A minibinder on the strands and loops of a bacterial PD(D/E)XK endonuclease domain

The surface covered by the binder was made mainly of β-strands and neighbouring loops, with a tryptophan, a proline and an alanine lying among polar and charged residues. It belonged to a bacterial PD(D/E)XK endonuclease domain-containing protein, and the 92-residue minibinder met it with its second and third helices. All structures and binding outcomes here were computed, not measured.

Target sequence: MGNIGLYYVSYRLSQLGWNVMPTARNAKGIDLIAYSLEGPSYVGIQVKSLSKRNAVPLGTNLNKITGDYWVIVYRVVDNPVAFVMTPNEVKQLATRTERSNRVSYWLEPKHYDVDQFRGVWCRIKAQ

Starting binder sequence: SSEYEKKVKAAKDTITKVAEFLKSNDSSNPDDLEKAIETLEDLMQFLFEIKDEVEENGDGSSEEGKAIKDIIEDLLEMIMELIEALEDMLEQ

A model of the two together, with the target as the first chain:
Amino acid sequence: MGNIGLYYVSYRLSQLGWNVMPTARNAKGIDLIAYSLEGPSYVGIQVKSLSKRNAVPLGTNLNKITGDYWVIVYRVVDNPVAFVMTPNEVKQLATRTERSNRVSYWLEPKHYDVDQFRGVWCRIKAQ
Amino acid sequence: SSEYEKKVKAAKDTITKVAEFLKSNDSSNPDDLEKAIETLEDLMQFLFEIKDEVEENGDGSSEEGKAIKDIIEDLLEMIMELIEALEDMLEQ
Repeated sequence: MGNIGLYYVSYRLSQLGWNVMPTARNAKGIDLIAYSLEGPSYVGIQVKSLSKRNAVPLGTNLNKITGDYWVIVYRVVDNPVAFVMTPNEVKQLATRTERSNRVSYWLEPKHYDVDQFRGVWCRIKAQ
Repeated sequence: SSEYEKKVKAAKDTITKVAEFLKSNDSSNPDDLEKAIETLEDLMQFLFEIKDEVEENGDGSSEEGKAIKDIIEDLLEMIMELIEALEDMLEQ
């Protein structure tokens, strides 16, 4: 499941001329590094792969949401649909729940499955 | 009202089975851990849809609607904890 999403995102970025490589095992927060031979800059991308149009658990601390871009892909096996967001957009649109001193964050489909983010690979740019 | 209660109880039963899976066996193959995560993600979305349905139908301010939303938030917290535990096990 997760590997298929990484290959899909890598394929789409390669179509745009990016060189793409996966990060090392245990390199949390960034799944892919994309770079251009035109300059020294690189782009760190986190990929969230889902079998269905589901909410994404974001954990309990929004400060752990890092990288340059977040790409969500659902129906990753048969009919992938991708959403290109930034960490700031993810944090801004997170749904907060709280129970007994515990706070959890979620990114719901109603907030990410919108035209602004859907299939907009051109949003991904070097600094 | 009893329709919401049946749906939420079914979700709770499934969440409980995942929790028992973690407690009774330390580790399983990665495929079983990933299937457990996918199950929890499906339940998470199901619970959000129930919560939205309660709000849209105007039941959100009733005592029954408030009780259902409270239970959903408890279950969502359990789901978050279980997903984090399962992901930690996959990294080992």

At the start, binder M44, F48, L76, M80 and I83 covered the patch formed by target A55, P57 and W106. Around it, binder D42, D52, D74 and E81 paired with target K52, K110, R99 and R102, respectively. Each mutant was made from the best design so far and compared with it; every change named below is in the binder.

1. D52→E lengthened an aspartate that formed a salt bridge with target K110 and lay near the like charge of target E108. The mutant was predicted to bind more loosely. The glutamate only grazed target N54, and the binder shifted toward target R25, pulling its D42 off target K52 and N54. The longer acid apparently could not preserve the original arrangement.

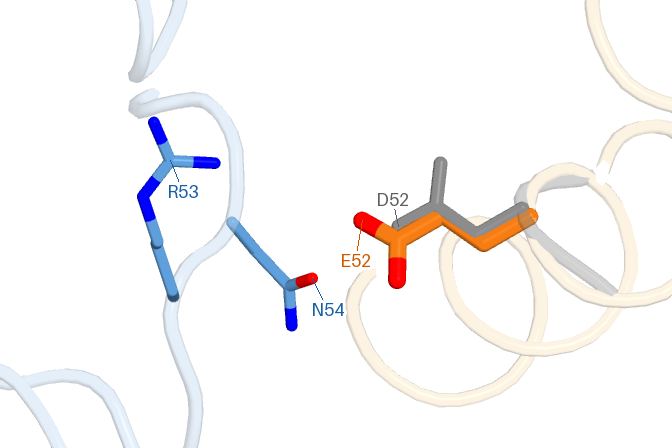
D52→E near target R53 and N54, with the old binder laid onto the new position, the old side chain gray, the new one orange and target residues blue. Dashes in these pictures mark polar contacts in a single prediction; only those that persist from model to model count as bonds in the text.

2. F48→A and E73→F came together. The phenylalanine had rested against target A55, W106 and E108, while the glutamate only brushed target E98 and R99. The computed effect on binding was unfavorable. Binder F73 reached target T97, R99 and W106, but A48 met only target N54, and the binder slid, losing its D42 contacts. The new ring may have been a poor exchange for the old, though the changes were not separated.

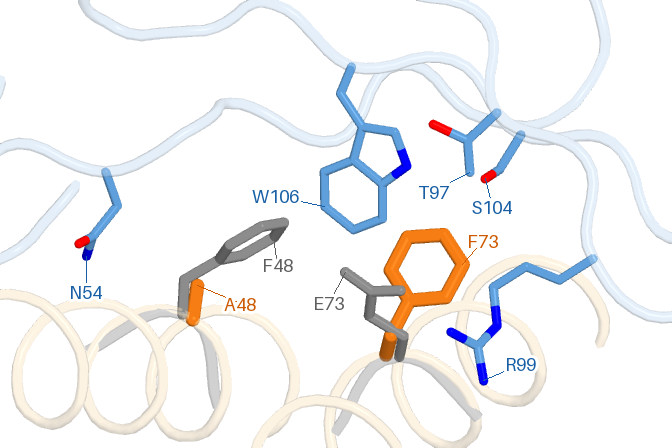
F48→A and E73→F with target N54, T97, R99 and W106, the old binder overlaid on the new position.

3. E91→Q removed a charge that lay loosely beside target R25, N26 and K28. Predicted binding held about steady, and the change was not kept. The glutamine just reached target N26, suggesting that this peripheral charge contributed little at that stage.

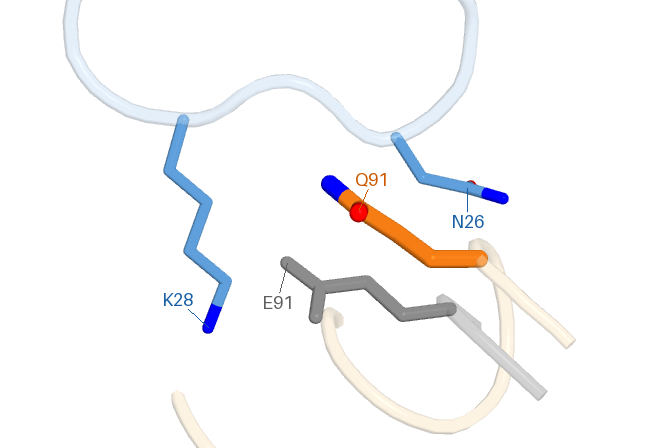
E91→Q beside target N26 and K28.

4. F48→L and M80→Y altered the ring on target A55, W106 and E108 and the methionine on target P57, G59 and W106. With both made, predicted binding went down. The binder could not be placed reliably, so its new contacts were unknown. Leucine may have underfilled one site, or tyrosine crowded the other.

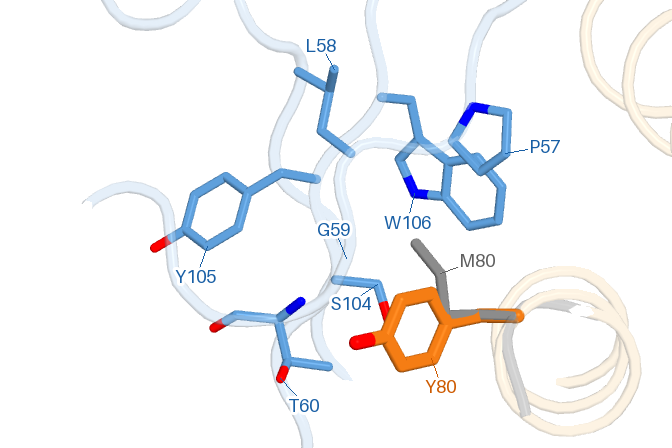
M80→Y near target P57, G59 and W106, with the mutant laid onto the earlier design's position.

5. F48→W enlarged that same ring, and D74→W replaced an aspartate paired with target R99. This sequence was predicted to bind far more loosely, and no dependable arrangement emerged. Extra bulk and the removal of a salt bridge were both plausible causes.

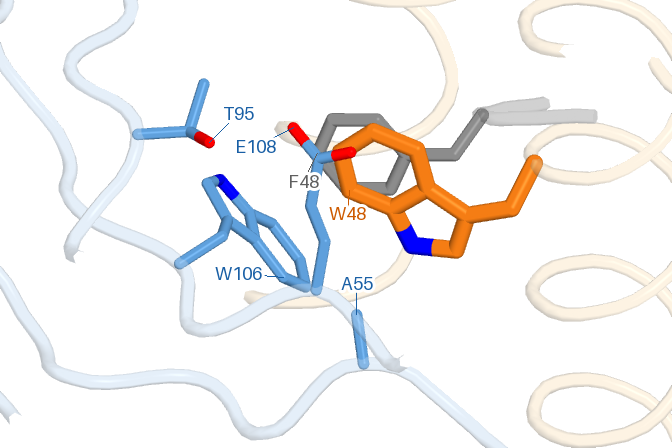
F48→W among target A55, T95, W106 and E108.

6. E38→Q neutralized a glutamate that had only skimmed target M1. The computed verdict was favorable, and the mutant became the best design so far. The glutamine formed a hydrogen bond with target S51. An amide can donate hydrogen bonds as well as accept them, which probably suited this polar edge better than a carboxylate did.

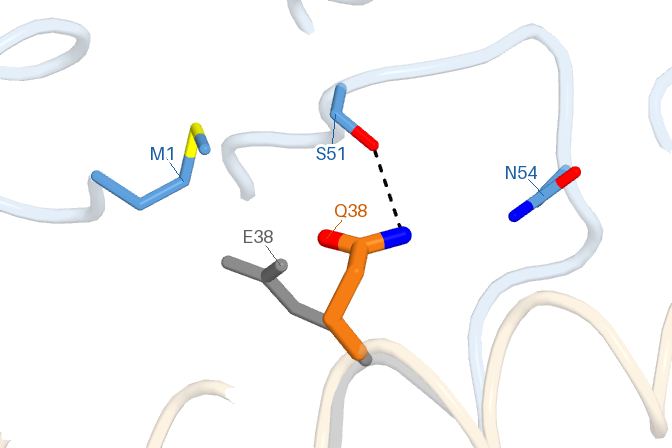
E38→Q with target M1, S51 and N54.

7. M80→Q replaced the methionine, which now lay across target P57, G59, S104 and W106. Predicted binding was far lower, with no trustworthy placement. Glutamine is about as long as methionine, but burying its amide against proline and tryptophan would probably be costly.

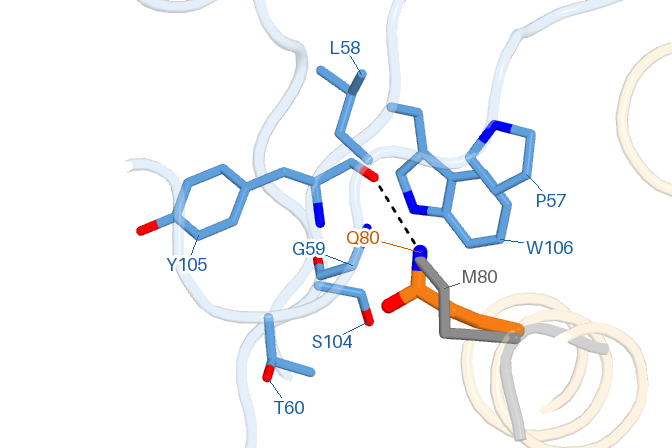
M80→Q near target P57, G59, S104 and W106.

8. E84→D shortened a glutamate in slight contact with target G59. Modelled binding went down. The aspartate hydrogen-bonded to target T60, including its backbone, but the binder moved: its Q38 lost target S51, and its D42 lost the bonds to target K52 and N54. The local gain seemed to cost more at the far side of the interface.

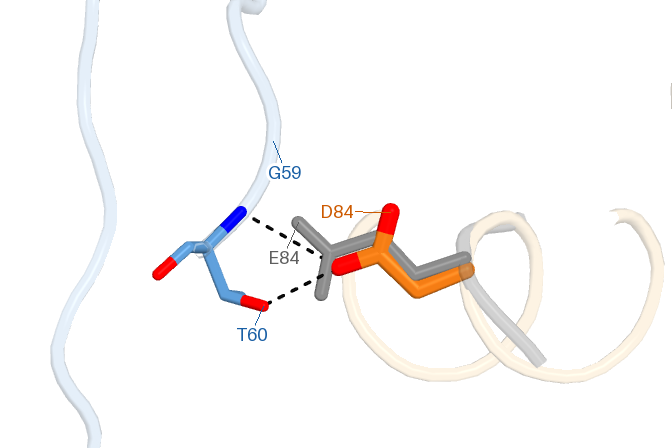
E84→D beside target G59 and T60, the old binder overlaid on the new position.

9. D42→S removed the aspartate that formed a salt bridge with target K52 and a hydrogen bond with target N54. The mutant was expected to bind far more loosely. Serine found no lasting partner, and the binder shifted, giving up contacts made by its Q38, M44 and Q45. A new bridge from binder E34 to target R25 did not compensate. The aspartate probably held the second helix in register.

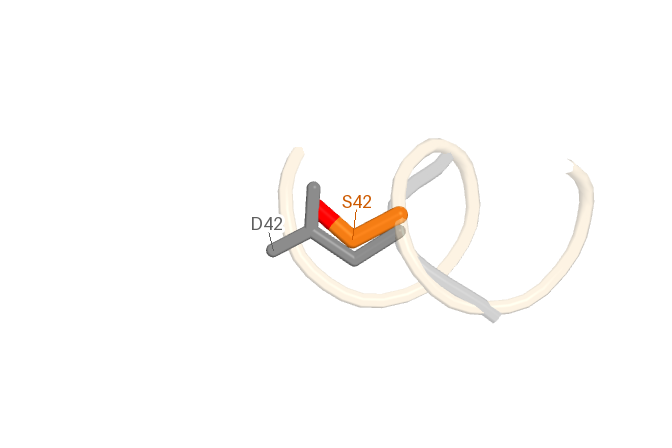
D42→S, the old binder overlaid on the new position, with no target residue near enough to draw.

10. M80→L put another nonpolar residue in place of the methionine on target P57, G59, S104 and W106. The computed effect was strongly unfavorable, and the binder's position was uncertain. Since glutamine had also fared badly, the site seemed to need both nonpolar character and a slender, unbranched chain.

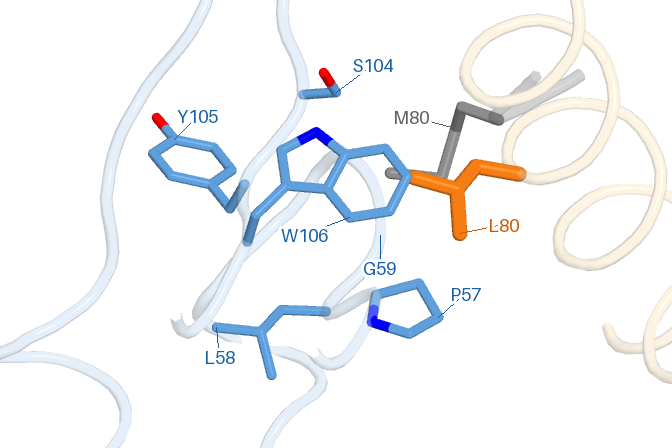
M80→L near target P57, G59, S104 and W106.

11. E77→Y and E91→A replaced two glutamates, the first touching target R102 and hydrogen-bonded to target S104, the second just reaching target N26. Predicted binding was far lower. Tyrosine stayed against R102 but lost the S104 bond, and alanine made no persistent contact. The earlier tolerance of glutamine at binder position 91 cast suspicion on the tyrosine, without isolating it.

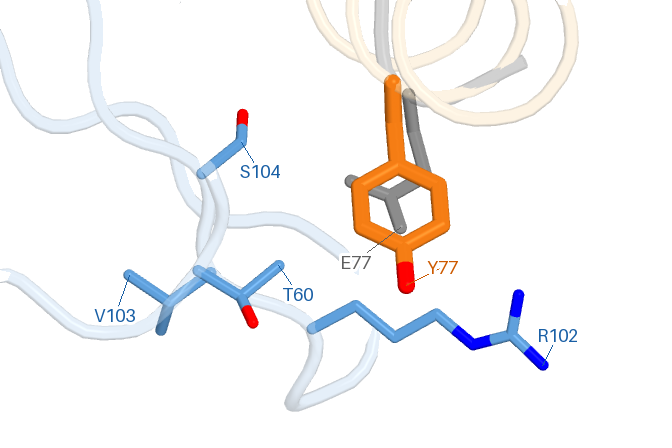
E77→Y with target R102, V103 and S104.

12. E77→Y was combined with M80→Q, altering the glutamate at target R102 and S104 and the methionine over target P57, G59, S104 and W106. Predicted binding fell sharply, and no reliable complex was obtained. M80→Q had done as much alone, so little could be inferred about the tyrosine.

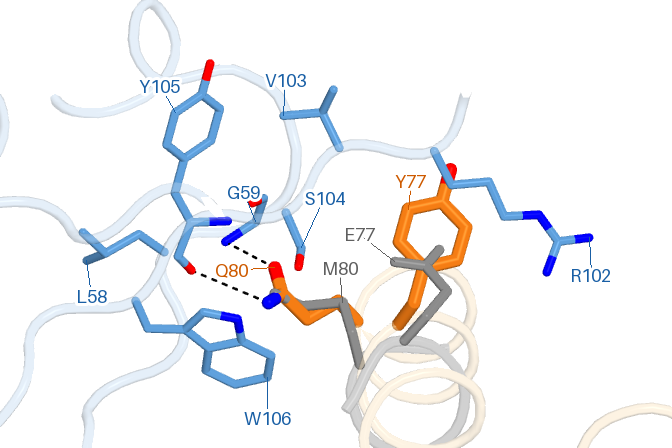
M80→Q and E77→Y near target G59, R102, S104 and W106.

13. F48→L, alone this time, replaced the ring on target A55, W106 and E108. The sequence was predicted to bind more loosely. Leucine kept W106 and reached target N54, but left A55 and E108; the binder shifted, and the polar bonds of its Q38 and D42 broke. Phenylalanine's broad, flat face probably helped seat the whole helix.

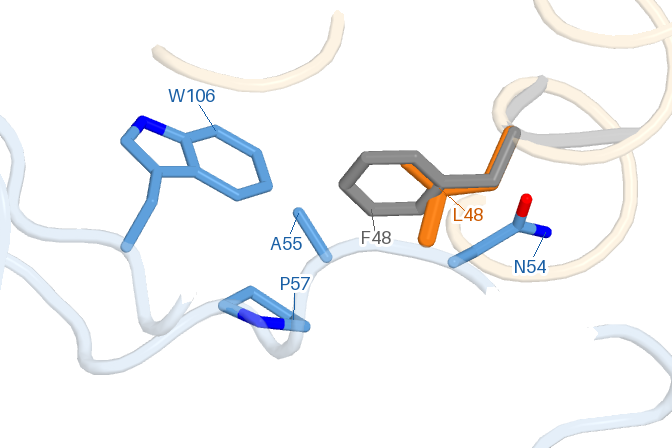
F48→L with target N54, A55, P57 and W106, the old binder overlaid on the new position.

14. K51→R and E84→Q changed residues that had only grazed target T97 and G59, respectively. The computed effect was strongly favorable, and both were carried into the new best design so far. The arginine formed a salt bridge with target E108, despite the like charge of target K110 nearby, while the glutamine lightly touched target G59 and T60. The far-reaching guanidinium group offered a plausible explanation, but the loss of charge at binder position 84 may also have helped.

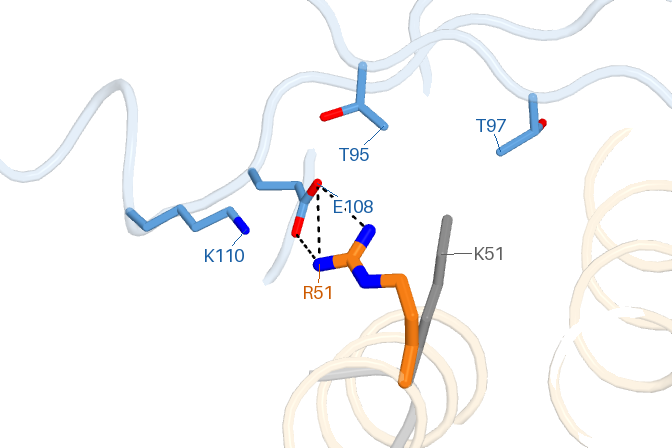
K51→R among target T95, T97, E108 and K110.

15. E73→L and Q84→D replaced residues in light contact with target E98 and R99, and with target G59 and T60, respectively. Predicted binding was lower. Leucine settled against target T97 and R99, but aspartate had no stable partner; binder M80 also lost target S104, and binder E81 fitted less closely to target R102. Aspartate had already been unfavorable at position 84 and may have contributed again.

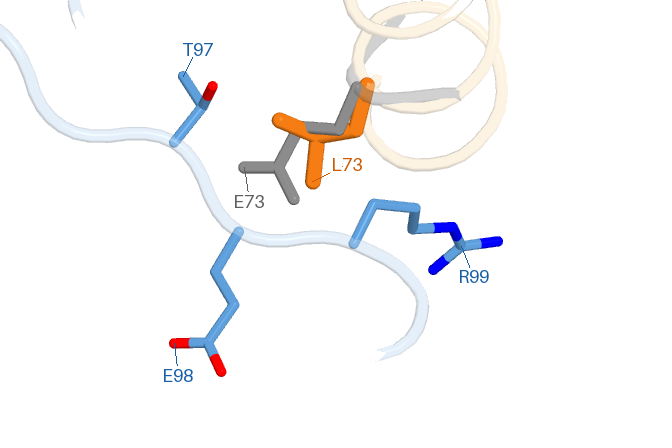
E73→L beside target T97, E98 and R99.

16. E34→D shortened a glutamate that brushed target M1, and R51→L removed the arginine paired with target E108. Modelled binding dropped steeply, leaving the binder's placement unresolved. Leucine cannot form that salt bridge, a likely cause, although the aspartate's share was unknown.

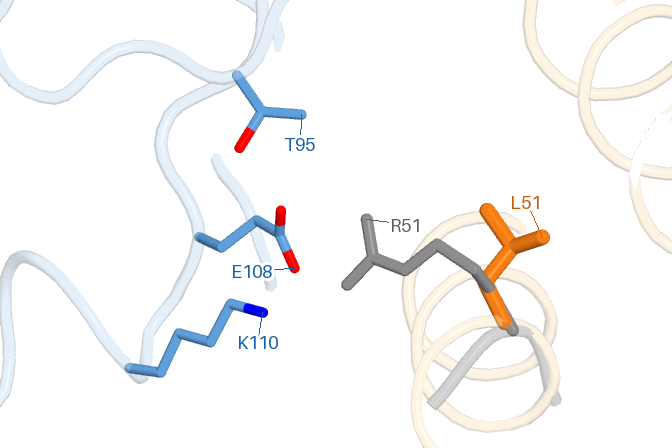
R51→L near target T95, E108 and K110, with the mutant laid onto the earlier design's position.

17. F48→L was paired with E91→A. The ring had covered target A55, W106 and E108, and the glutamate now made a backbone hydrogen bond to target R25. This mutant was predicted to bind far more loosely and had no dependable placement. Leucine alone had been unfavorable in an earlier design; the larger drop left open a cost from the alanine too.

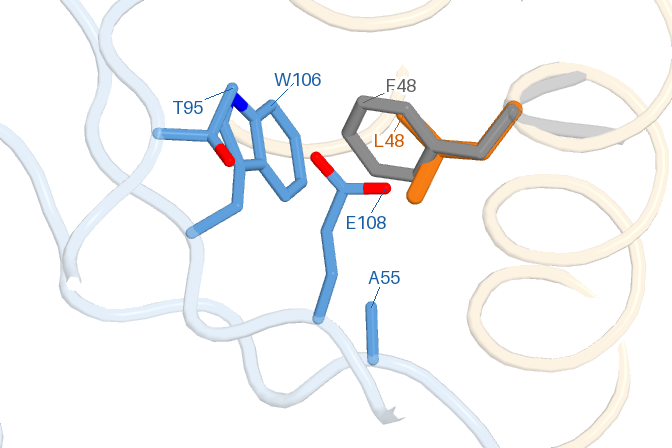
F48→L near target A55, W106 and E108, with the mutant laid onto the earlier design's position.

18. E34→I and F48→W replaced the glutamate skimming target M1 and the ring on target A55, W106 and E108. The computed verdict was strongly unfavorable, with no credible bound arrangement. Both mutants carrying tryptophan at position 48 had fared badly, consistent with crowding, but each included another change.

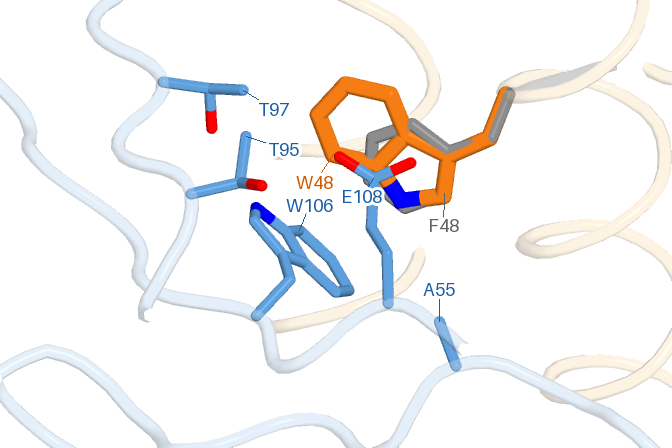
F48→W near target A55, T95, W106 and E108, with the mutant laid onto the earlier design's position.

19. E41→I and M44→G changed a glutamate lying loosely by target L50, N54 and P57, and a methionine resting on target A55, P57 and W106. Predicted binding was higher, and both were kept. Isoleucine fitted closely against L50, N54 and P57, while glycine only grazed W106. Binder I79 now met target W106 and binder Q38 bonded to the backbone of target S51, although binder D42 and E81 sat less snugly against their partners. A nonpolar residue probably suited the leucine and proline, and glycine may have let the helices settle differently, but neither change was tested alone.

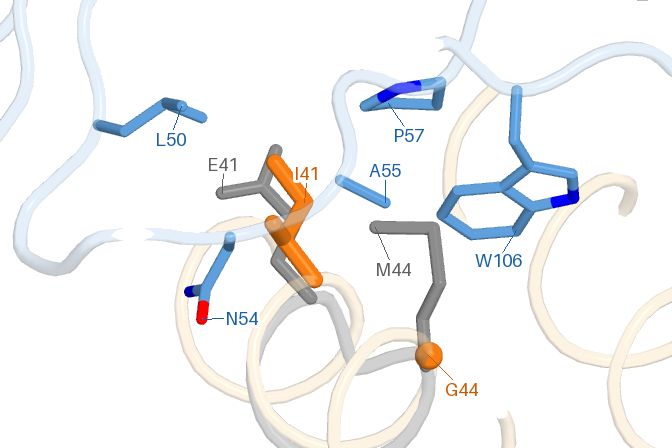
E41→I and M44→G with target L50, N54, A55, P57 and W106.

That mutant was the best overall. It carried E38→Q, E41→I, M44→G, K51→R and E84→Q, had a confidently modelled interface, and was predicted to bind far better than the starting design.

Final binder sequence: SSEYEKKVKAAKDTITKVAEFLKSNDSSNPDDLEKAIQTLIDLGQFLFEIRDEVEENGDGSSEEGKAIKDIIEDLLEMIMELIQALEDMLEQ

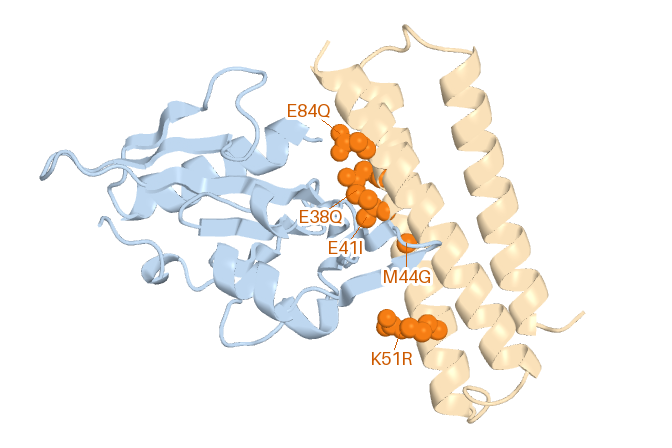
The whole final complex, with the target pale blue, the binder pale orange and side chains that differ from the start as orange spheres.

For this target, the predictions favored a closely fitted nonpolar centre. Binder position 48 did best with phenylalanine over target A55 and W106, and position 80 with methionine across target P57, G59 and W106. Binder L76, I79 and I83 completed that cover, and isoleucine at 41, accompanied by glycine at 44, extended it to target L50.

Around the centre, the predictions favored matched polar partners: aspartate at binder position 42 for target K52 and N54, glutamine at 38 for the backbone of target S49 and S51, and arginine at 51 for target E108, introduced with glutamine at 84. The final model also retained binder Q45 at target N54 and A55, E77 at target T97 and S104, and the acids D74, E81 and E91 at target R99, R102 and K28, respectively. The predictions argued against resizing the side chain at 48, branched or polar replacements at 80, serine at 42, glutamate at 52 and aspartate at 84. New contacts that came with pulling binder D42 away from its partners consistently went with weaker predicted binding.